Binder design against a Maribacter response regulator receiver domain

The binder covers a helical face of the target and the loops beside it, a surface that mixes hydrophobic and charged side chains. The target is a response regulator receiver domain-containing protein from Maribacter, and the binder is a helical miniprotein of 71 residues.

Target sequence: MIQTIAIIDDDDIYRFASKRIINATNRTKNIQTYSNGEKAINFFEENLGHPHNLPDIIFLDLNMPIIDGWQFLDMFKLLKPKINKNIPIYIFSSSINPDDLIASKQIEEVSNYLVKPITEEKFLNIIDNLEIS

Starting binder sequence: NIDEKAKKYLEEFIDTGKEVLKERKENGEEGEDKEEIIERVIEKLYEMFKSLIGDVLSKEEFKEIFRKELQ

Predicted starting complex, target first:
Amino acid sequence: MIQTIAIIDDDDIYRFASKRIINATNRTKNIQTYSNGEKAINFFEENLGHPHNLPDIIFLDLNMPIIDGWQFLDMFKLLKPKINKNIPIYIFSSSINPDDLIASKQIEEVSNYLVKPITEEKFLNIIDNLEIS
Amino acid sequence: NIDEKAKKYLEEFIDTGKEVLKERKENGEEGEDKEEIIERVIEKLYEMFKSLIGDVLSKEEFKEIFRKELQ
């Protein structure tokens, strides 16, 4: 059972559909959704003193307006030393881009790069691997 | 069982469509043509449904169900 998952994606249909797909597994208690990276960072900054309000896993889209996924990762890296827990990030993209895949592997905070959409199977595989370790 | 999985996703996606349209209305994002907005939402839900479950329903069958549910 994962306490909190964050979905950061500008696509409202994908965010809401993914939230329902993940909730249907009964493997998470709470799902946060953010339409852009700035909103997510602002919430995390406001909750540094309340780590139980911060996500345990982040699902991140790279292609977002205003603050894209790469800019979110830069901002999160600056925030991470103030966060008193490990928060793995999983990138979900519409298609595999080899340059983005290679770049994501250089980022310590990113645990994997996967293709949209999130499915029950992909989600269960992620959390089962985390529960084992 | 594909039929049970398809039914589950149809129910979840109907609710998703309703939630999306409610949020867009509350944010003042309906624009001038509500029917066109609904059609764009249905199209995207169909593409996501097809990606998750395959060609269980035709595009027209899916759209007919969702036009009834999301109006």

Every complex described here is a computed model, and every binding outcome is a prediction drawn from such models rather than a measurement. Each design is made from, and compared with, the incumbent, meaning the best design so far. Target residues are always marked as such; all others belong to the binder.

Design 1. Is binding to the target preserved, improved, or reduced following p.Val20Leu and p.Leu45Ala?

Prediction: Greatly reduced. In the incumbent, Val20 on helix 1 touches target Asp12, Ile13 and Phe16, and Leu45 on helix 2 also meets target Ile13. The edited binder finds no reliable placement. Leucine may crowd this spot while alanine leaves a hollow, but their effects cannot be separated. Both edits are dropped.

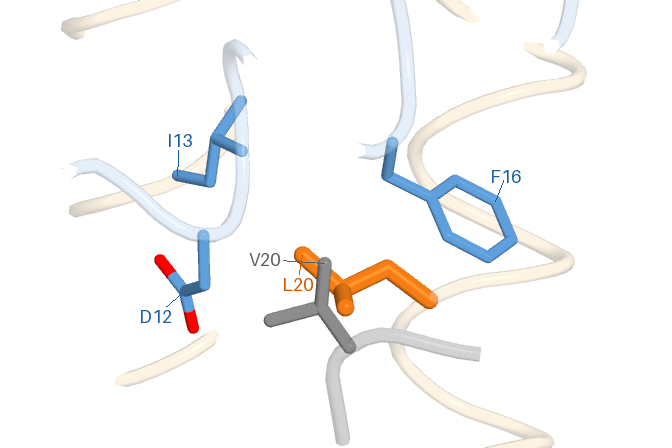
Close-up of p.Val20Leu, with the old side chain gray, the new one orange, and target Asp12, Ile13 and Phe16 blue. In every panel, a dashed line is a polar contact in that particular model; the description keeps to bonds found in a majority of the models.

Design 2. Hypothetically, would p.Lys22Ser make this binder worse at binding the target or better?

Prediction: Neither better nor worse. Neither lysine nor serine makes lasting contact with the target from this helix 1 position, which probably explains the indifference. The incumbent stays.

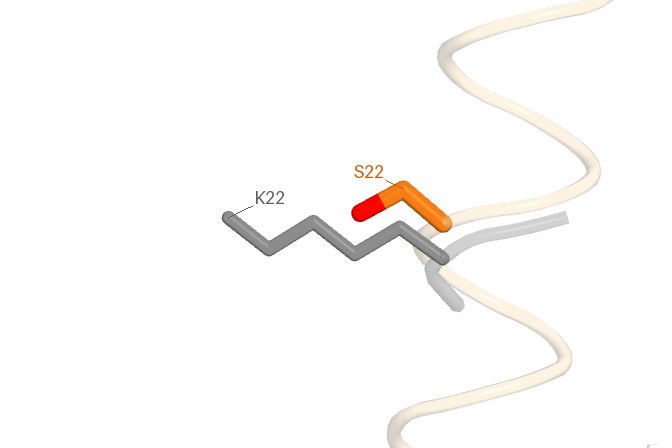
Close-up of p.Lys22Ser, with no target residue near enough to draw.

Design 3. What do p.Lys44Val and p.Leu52Phe do to the strength of the complex?

Prediction: Nothing notable. On helix 2, Val44 still touches target Ile13 but gives up the lysine's salt bridge to target Asp11. Phe52 keeps the leucine's contacts with target Pro117 and Thr119 and adds target Ile21. Elsewhere, Tyr9 gains a hydrogen bond to target Glu120, and Glu12 trades packing against target Arg20 for target Ile21. Gains and losses may cancel, and neither edit is kept.

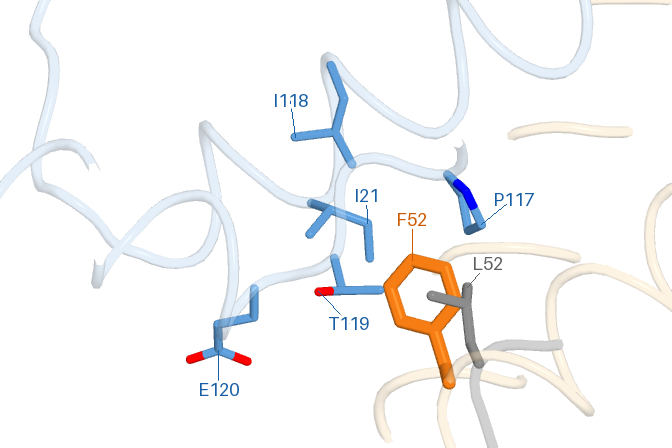
Close-up of p.Leu52Phe with target Ile21, Pro117 and Thr119.

Design 4. Does the variant with p.Arg24Trp and p.Ser51Lys enhance binding to the target?

Prediction: No, it sharply reduces binding. Arg24 on helix 1 forms a salt bridge with target Asp12, and Ser51 on helix 2 lies against target Pro117. Tryptophan cannot supply that charge, and lysine is much longer than serine. Either could be why no dependable complex emerges, and both are discarded.

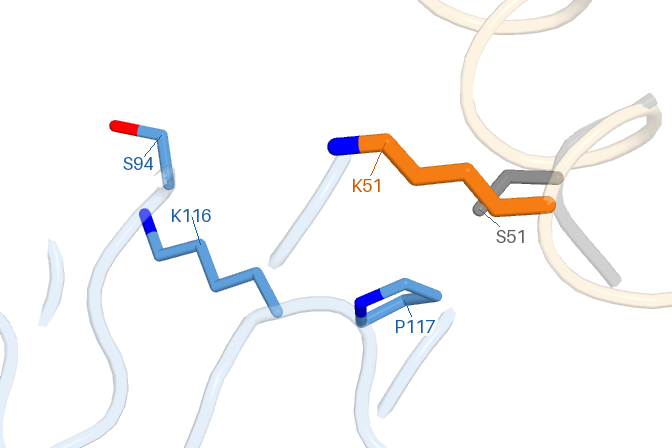
Close-up of p.Ser51Lys with target Ser94, Lys116 and Pro117.

Design 5. Does p.Glu19Val weaken or strengthen the grip of this binder on the target?

Prediction: It weakens it greatly. Glu19 on helix 1 rests against target Phe16 and pairs with target Arg20. Valine keeps the phenylalanine contact but cannot form the salt bridge, which suggests that the charge matters here. Valine's poor fit to helices may add to the cost. Glu19 stays.

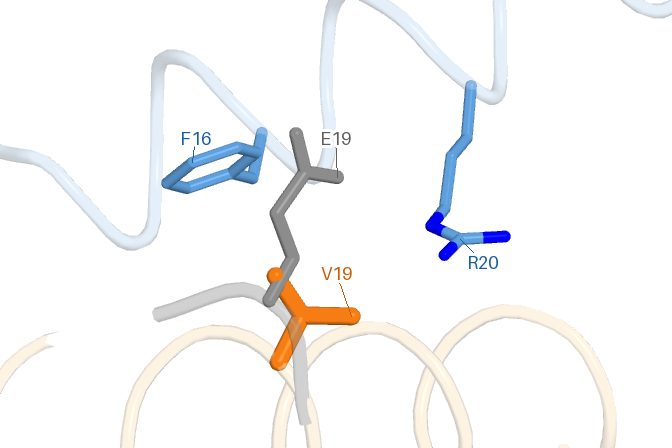
Close-up of p.Glu19Val with target Phe16 and Arg20.

Design 6. Assuming the p.Asp15Asn variant were built, would it beat the incumbent at binding the target?

Prediction: Probably not; they would be even. Asp15, a helical turn before Glu19, also forms a salt bridge with target Arg20. Asparagine loses the charge but remains against the arginine. This bridge appears dispensable, perhaps because Glu12 and Glu19 still pair with the same residue. The incumbent is unchanged.

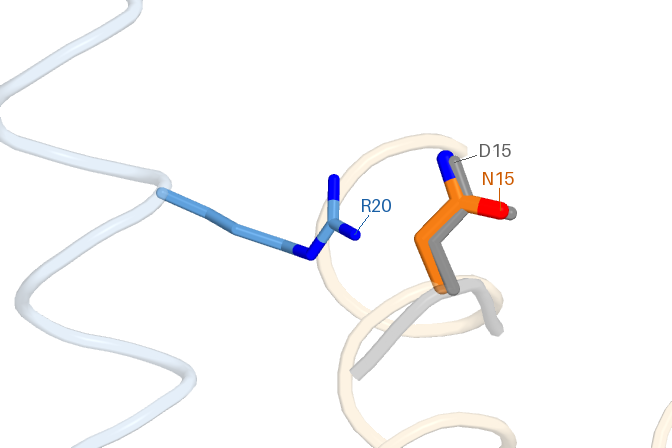
Close-up of p.Asp15Asn with target Arg20.

Design 7. Is binding preserved, improved, or reduced following p.Arg24His?

Prediction: Greatly reduced. The binder can no longer be placed with confidence. Histidine is shorter than arginine and mostly uncharged, so it probably cannot sustain the salt bridge to target Asp12. This lone edit suggests that losing Arg24 could also be enough to explain design 4. Arginine is retained.

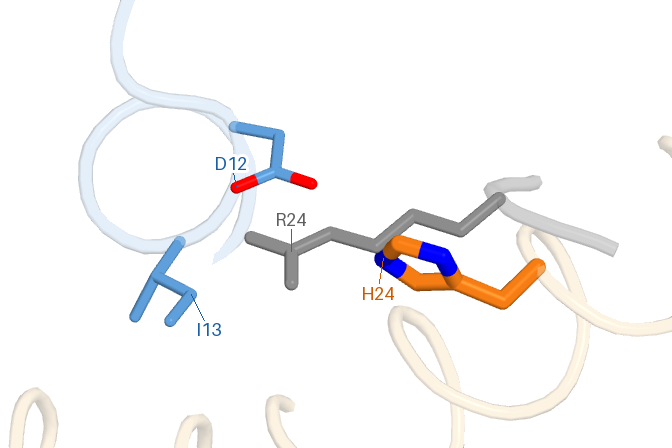
Close-up of p.Arg24His with target Asp12 and Ile13.

Design 8. Would p.Met48Arg make this binder worse at binding the target or better?

Prediction: Much worse. Met48 on helix 2 lies against target Tyr14 and Ala17, a largely nonpolar patch that suits a flexible, greasy side chain. With arginine, the model settles on no credible arrangement, plausibly because a charge is costly to bury there. The edit is set aside.

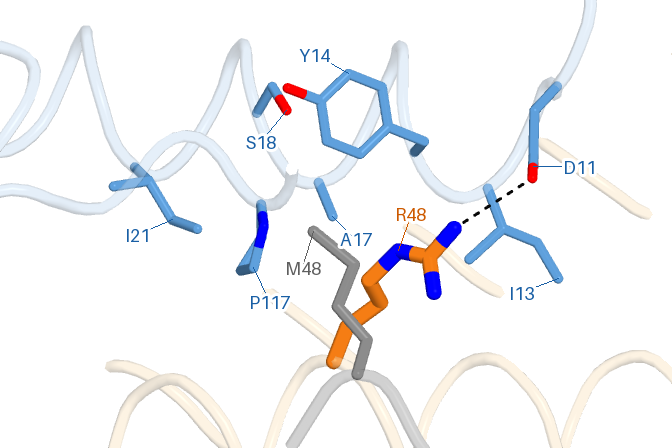
Close-up of p.Met48Arg with target Asp11, Ile13, Tyr14 and Ala17.

Design 9. What do p.Glu19His and p.Glu23Asp do to the strength of the complex?

Prediction: They weaken it. Both helix 1 positions still touch target Phe16, but His19 lacks the salt bridge to target Arg20, and Glu12 stops packing against that arginine. The missing bridge echoes design 5, although the shorter Asp23 may contribute. Neither edit goes forward.

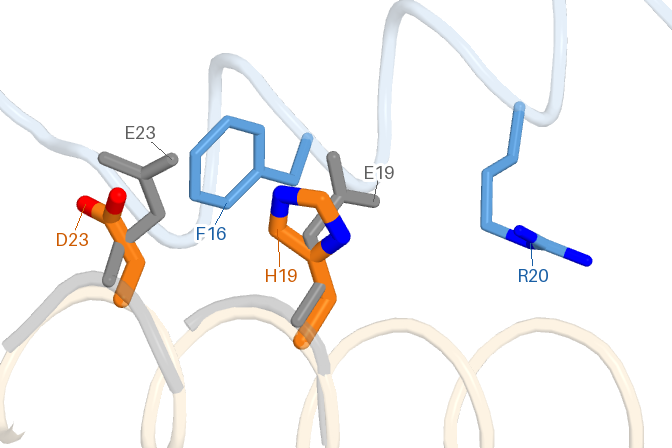
Close-up of p.Glu19His and p.Glu23Asp with target Phe16 and Arg20.

Design 10. Does the variant with p.Asp15Asn and p.Lys44Arg enhance binding to the target?

Prediction: Yes, it enhances binding. Asn15 again touches target Arg20 without a salt bridge, while Arg44 keeps the lysine's bridge to target Asp11 and its contact with target Ile13. Phe13 gains target Ile21, and Ser51 leaves target Pro117. Since p.Asp15Asn alone makes no difference, Arg44 is the likelier source of the gain; its broad guanidinium group may engage the aspartate better. This design becomes the incumbent, with both edits.

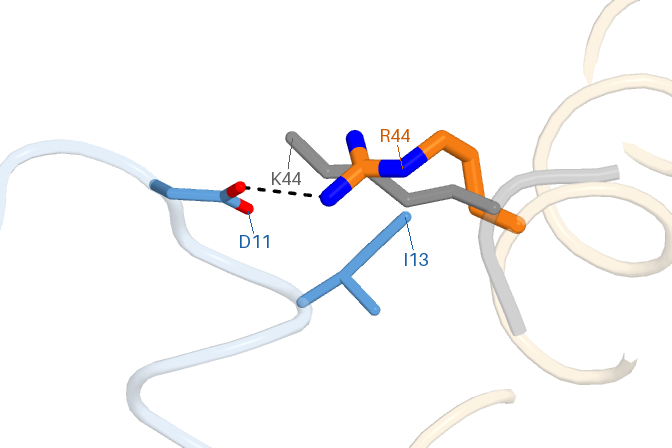
Close-up of p.Lys44Arg with target Asp11 and Ile13.

Design 11. Does p.Met48Asp weaken or strengthen the binder's grip on the target?

Prediction: It weakens it severely. In this incumbent, Met48 touches target Ile13, Tyr14 and Ala17. Aspartate is short and charged, and it leaves the binding geometry unresolved. With both a positive and a negative replacement faring badly, the site appears to need nonpolar bulk. Met48 remains.

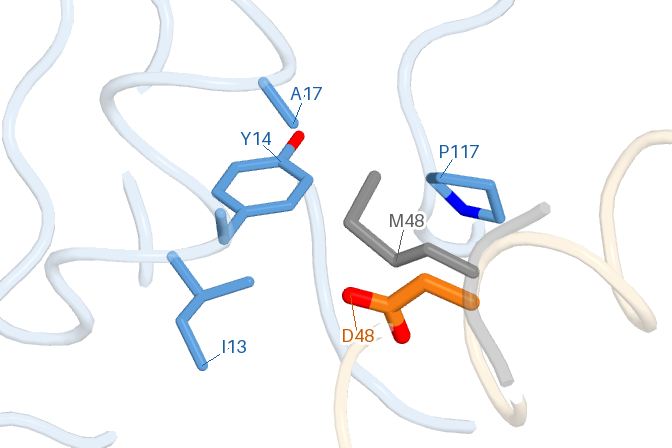
Close-up of p.Met48Asp with target Ile13, Tyr14, Ala17 and Pro117.

Design 12. If a variant with p.Glu23Ile and p.Met48Lys were built, would it beat the incumbent?

Prediction: Probably not; it would fall far short. Glu23 touches target Phe16 and sits near the like charge of target Asp12, so removing its charge might seem helpful. However, Lys48 brings a charge to the methionine's nonpolar patch, and no trustworthy complex results. Designs 8 and 11 make Lys48 the main suspect, while the effect of Ile23 is unknown. Both are dropped.

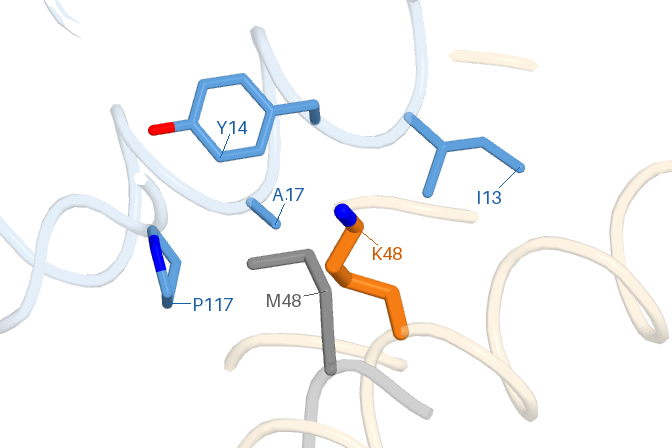
Close-up of p.Met48Lys with target Ile13, Tyr14, Ala17 and Pro117.

Design 13. Is binding preserved, improved, or reduced following p.Glu12Ile?

Prediction: Improved. Glu12 on helix 1 lies along target Arg20 and forms a salt bridge with it. Isoleucine gives up the bridge, stays against the arginine and reaches target Ile21, which Phe13 now ceases to touch. Hydrophobic contact seems to be worth more here than another acid beside the arginine. The Ile12 design takes over as incumbent.

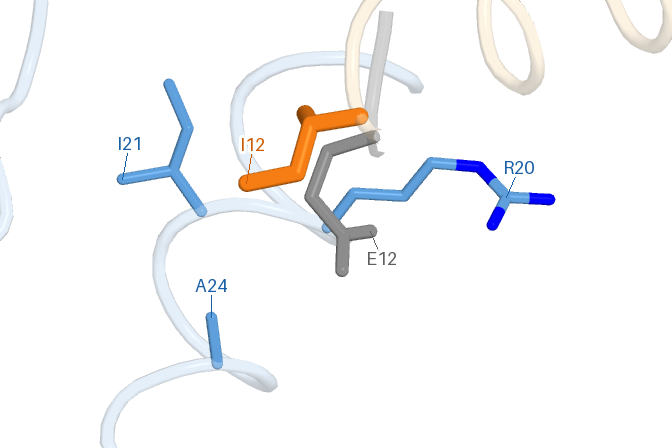
Close-up of p.Glu12Ile with target Arg20, Ile21 and Ala24.

Design 14. Would p.Glu23Lys and p.Phe66Leu make this binder worse at binding the target or better?

Prediction: Better. Lys23 touches target Phe16, as glutamate does, and its positive charge may suit the neighborhood of target Asp12, though no salt bridge appears. Position 66 on helix 3 has no stable target contact before or after. On helix 2, Phe49 gains target Tyr14 and Ala17, Met48 gains target Asp11, and Leu52 loses target Pro117. Leu66 might let the helices settle differently, but neither edit can be credited alone. Both pass into the new incumbent.

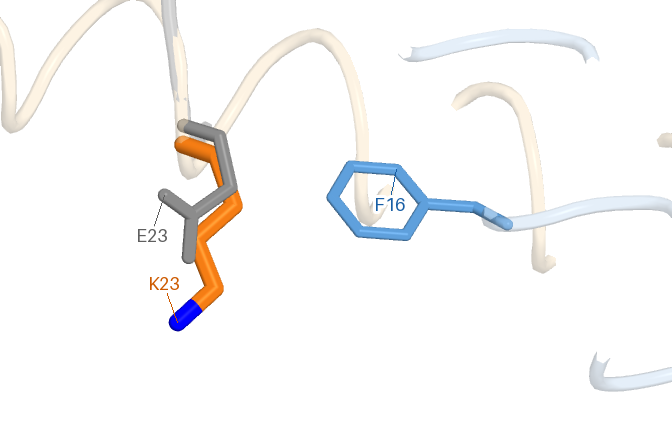
Close-up of p.Glu23Lys with target Phe16.

Design 15. What do p.Lys5Arg and p.Phe13Tyr do to the strength of the complex?

Prediction: They weaken it greatly. On helix 1, Arg5 forms a salt bridge with target Glu121 where lysine has no steady partner. Tyr13 keeps the phenylalanine's contact with target Ala17 and adds target Tyr14 and Pro117. But the binder shifts: Tyr9 gains target Ile21, Thr119 and a hydrogen bond to the backbone of target Glu120, while Asn15 leaves target Arg20, and Glu19 and Lys23 leave target Phe16. The new contacts apparently fail to repay that displacement, whichever edit drives it. The incumbent stands.

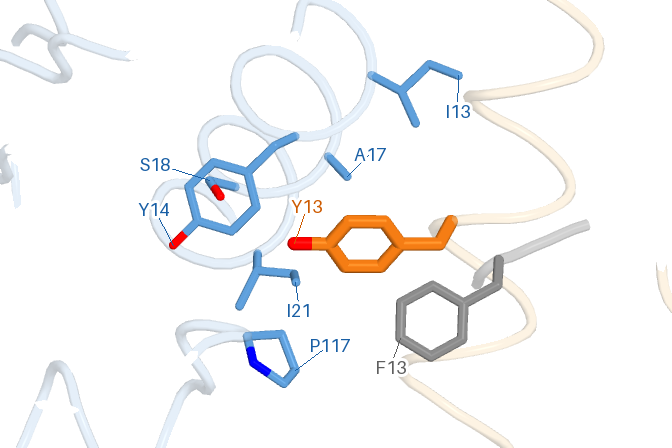
Close-up of p.Phe13Tyr with target Tyr14, Ala17 and Pro117, the old binder laid onto the new pose.

Design 16. Does the variant with p.Lys25Glu and p.Arg67Lys enhance binding to the target?

Prediction: No, binding is essentially unaltered. Position 25 on helix 1 and position 67 on helix 3 make no persistent target contact in either form, which is probably why even a charge reversal is tolerated. Neither edit is adopted.

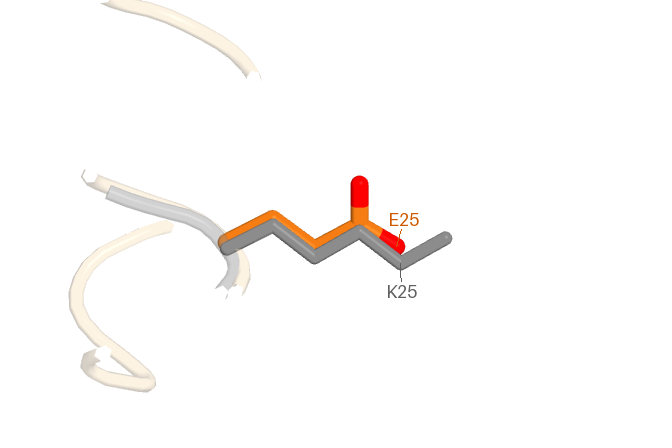
Close-up of p.Lys25Glu, with no target residue within drawing range.

Design 17. Do p.Asn15Ile and p.Phe49Leu weaken or strengthen the binder's grip on the target?

Prediction: They weaken it. Ile15 preserves the contact with target Arg20. Phe49, however, spans target Tyr14, Ala17, Ile21 and Pro117, and the smaller leucine holds none of them steadily. Tyr9, Met48 and Ser51 pick up target Ile21, Ala17 and Pro117 respectively, while Met48 loses target Asp11. The missing ring is the likelier cause, though it is not tested alone. Both edits are left behind.

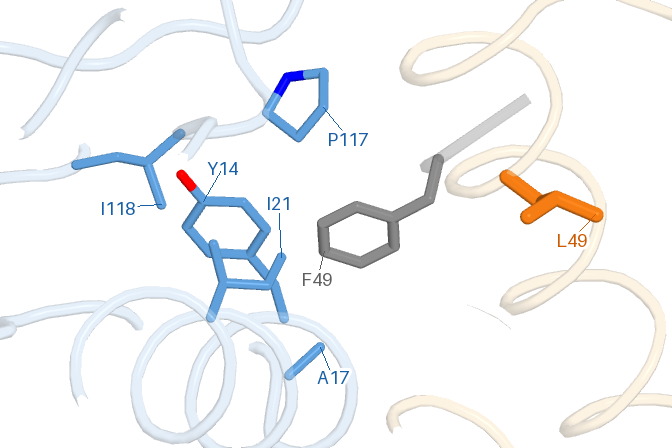
Close-up of p.Phe49Leu with target Tyr14, Ala17, Ile21 and Pro117.

Design 18. Assuming a variant with p.Glu19Leu and p.Val20Thr were built, would it beat the incumbent?

Prediction: Probably not; it would fall short. Leu19 touches target Phe16 but loses the salt bridge to target Arg20. The more polar Thr20 keeps target Ile13 and Phe16 but loses target Asp12. Tyr9 gains target Ile21 and a hydrogen bond to the backbone of target Glu120, and Thr16 gains target Ile13, while Phe13 leaves target Ala17 and Met48 leaves target Asp11. The result fits the other replacements of Glu19, though Thr20 may share the cost. Neither edit is kept.

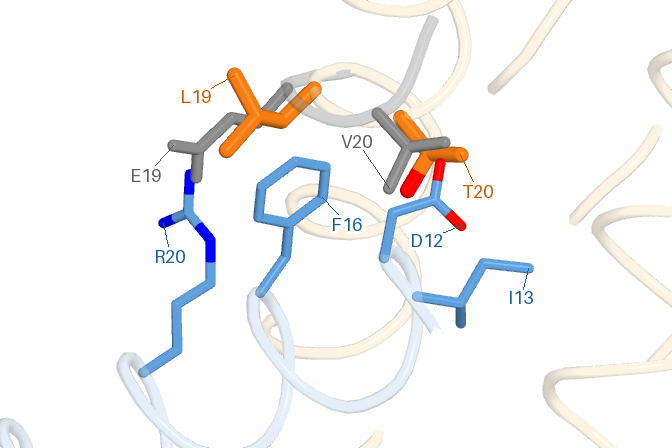
Close-up of p.Glu19Leu and p.Val20Thr with target Asp12, Ile13, Phe16 and Arg20.

The best design overall is design 14, which carries p.Glu12Ile, p.Asp15Asn, p.Glu23Lys, p.Lys44Arg and p.Phe66Leu. It is predicted to bind far better than the starting binder, and its interface is modeled with confidence.

Final binder sequence: NIDEKAKKYLEIFINTGKEVLKKRKENGEEGEDKEEIIERVIERLYEMFKSLIGDVLSKEEFKEILRKELQ

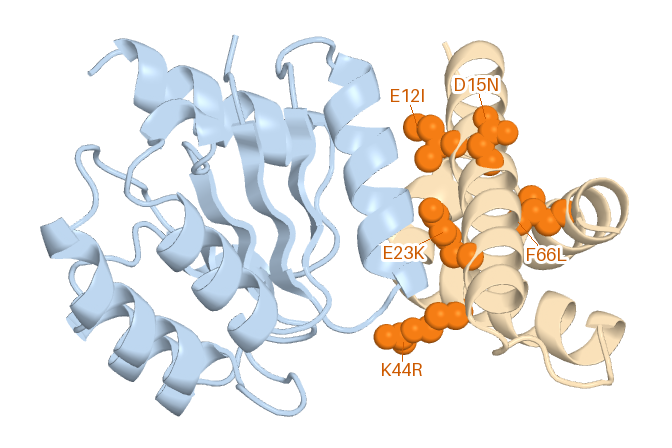
The whole final complex, with the target pale blue, the binder pale orange, and side chains that differ from the start as orange spheres.

For this target, the predictions favor a nonpolar center bordered by well-placed charges. Val20, Val41 and Leu45 cover target Ile13, while Met48 and Phe49 cover target Tyr14 and its neighbors. Position 48 appears to need an uncharged, hydrophobic side chain, and position 49 probably a large aromatic one. Phe13 and Thr16 meet target Ala17, and position 12 does better with isoleucine against target Ile21 than with an acid.

Around that center, the models favor Glu19 opposite target Arg20, Arg24 opposite target Asp12, and Arg44 opposite target Asp11. Lys8 pairs with target Glu120, though its importance is untested. Position 15 needs no charge, Lys23 with Leu66 is favored as a pair, and positions 22, 25 and 67 tolerate the edits tried. The predictions argue against putting a charge at position 48, giving up the salt bridges of Glu19 or Arg24, resizing Val20 and Leu45 together, or gaining contacts that draw helix 1 away from target Phe16 and Arg20.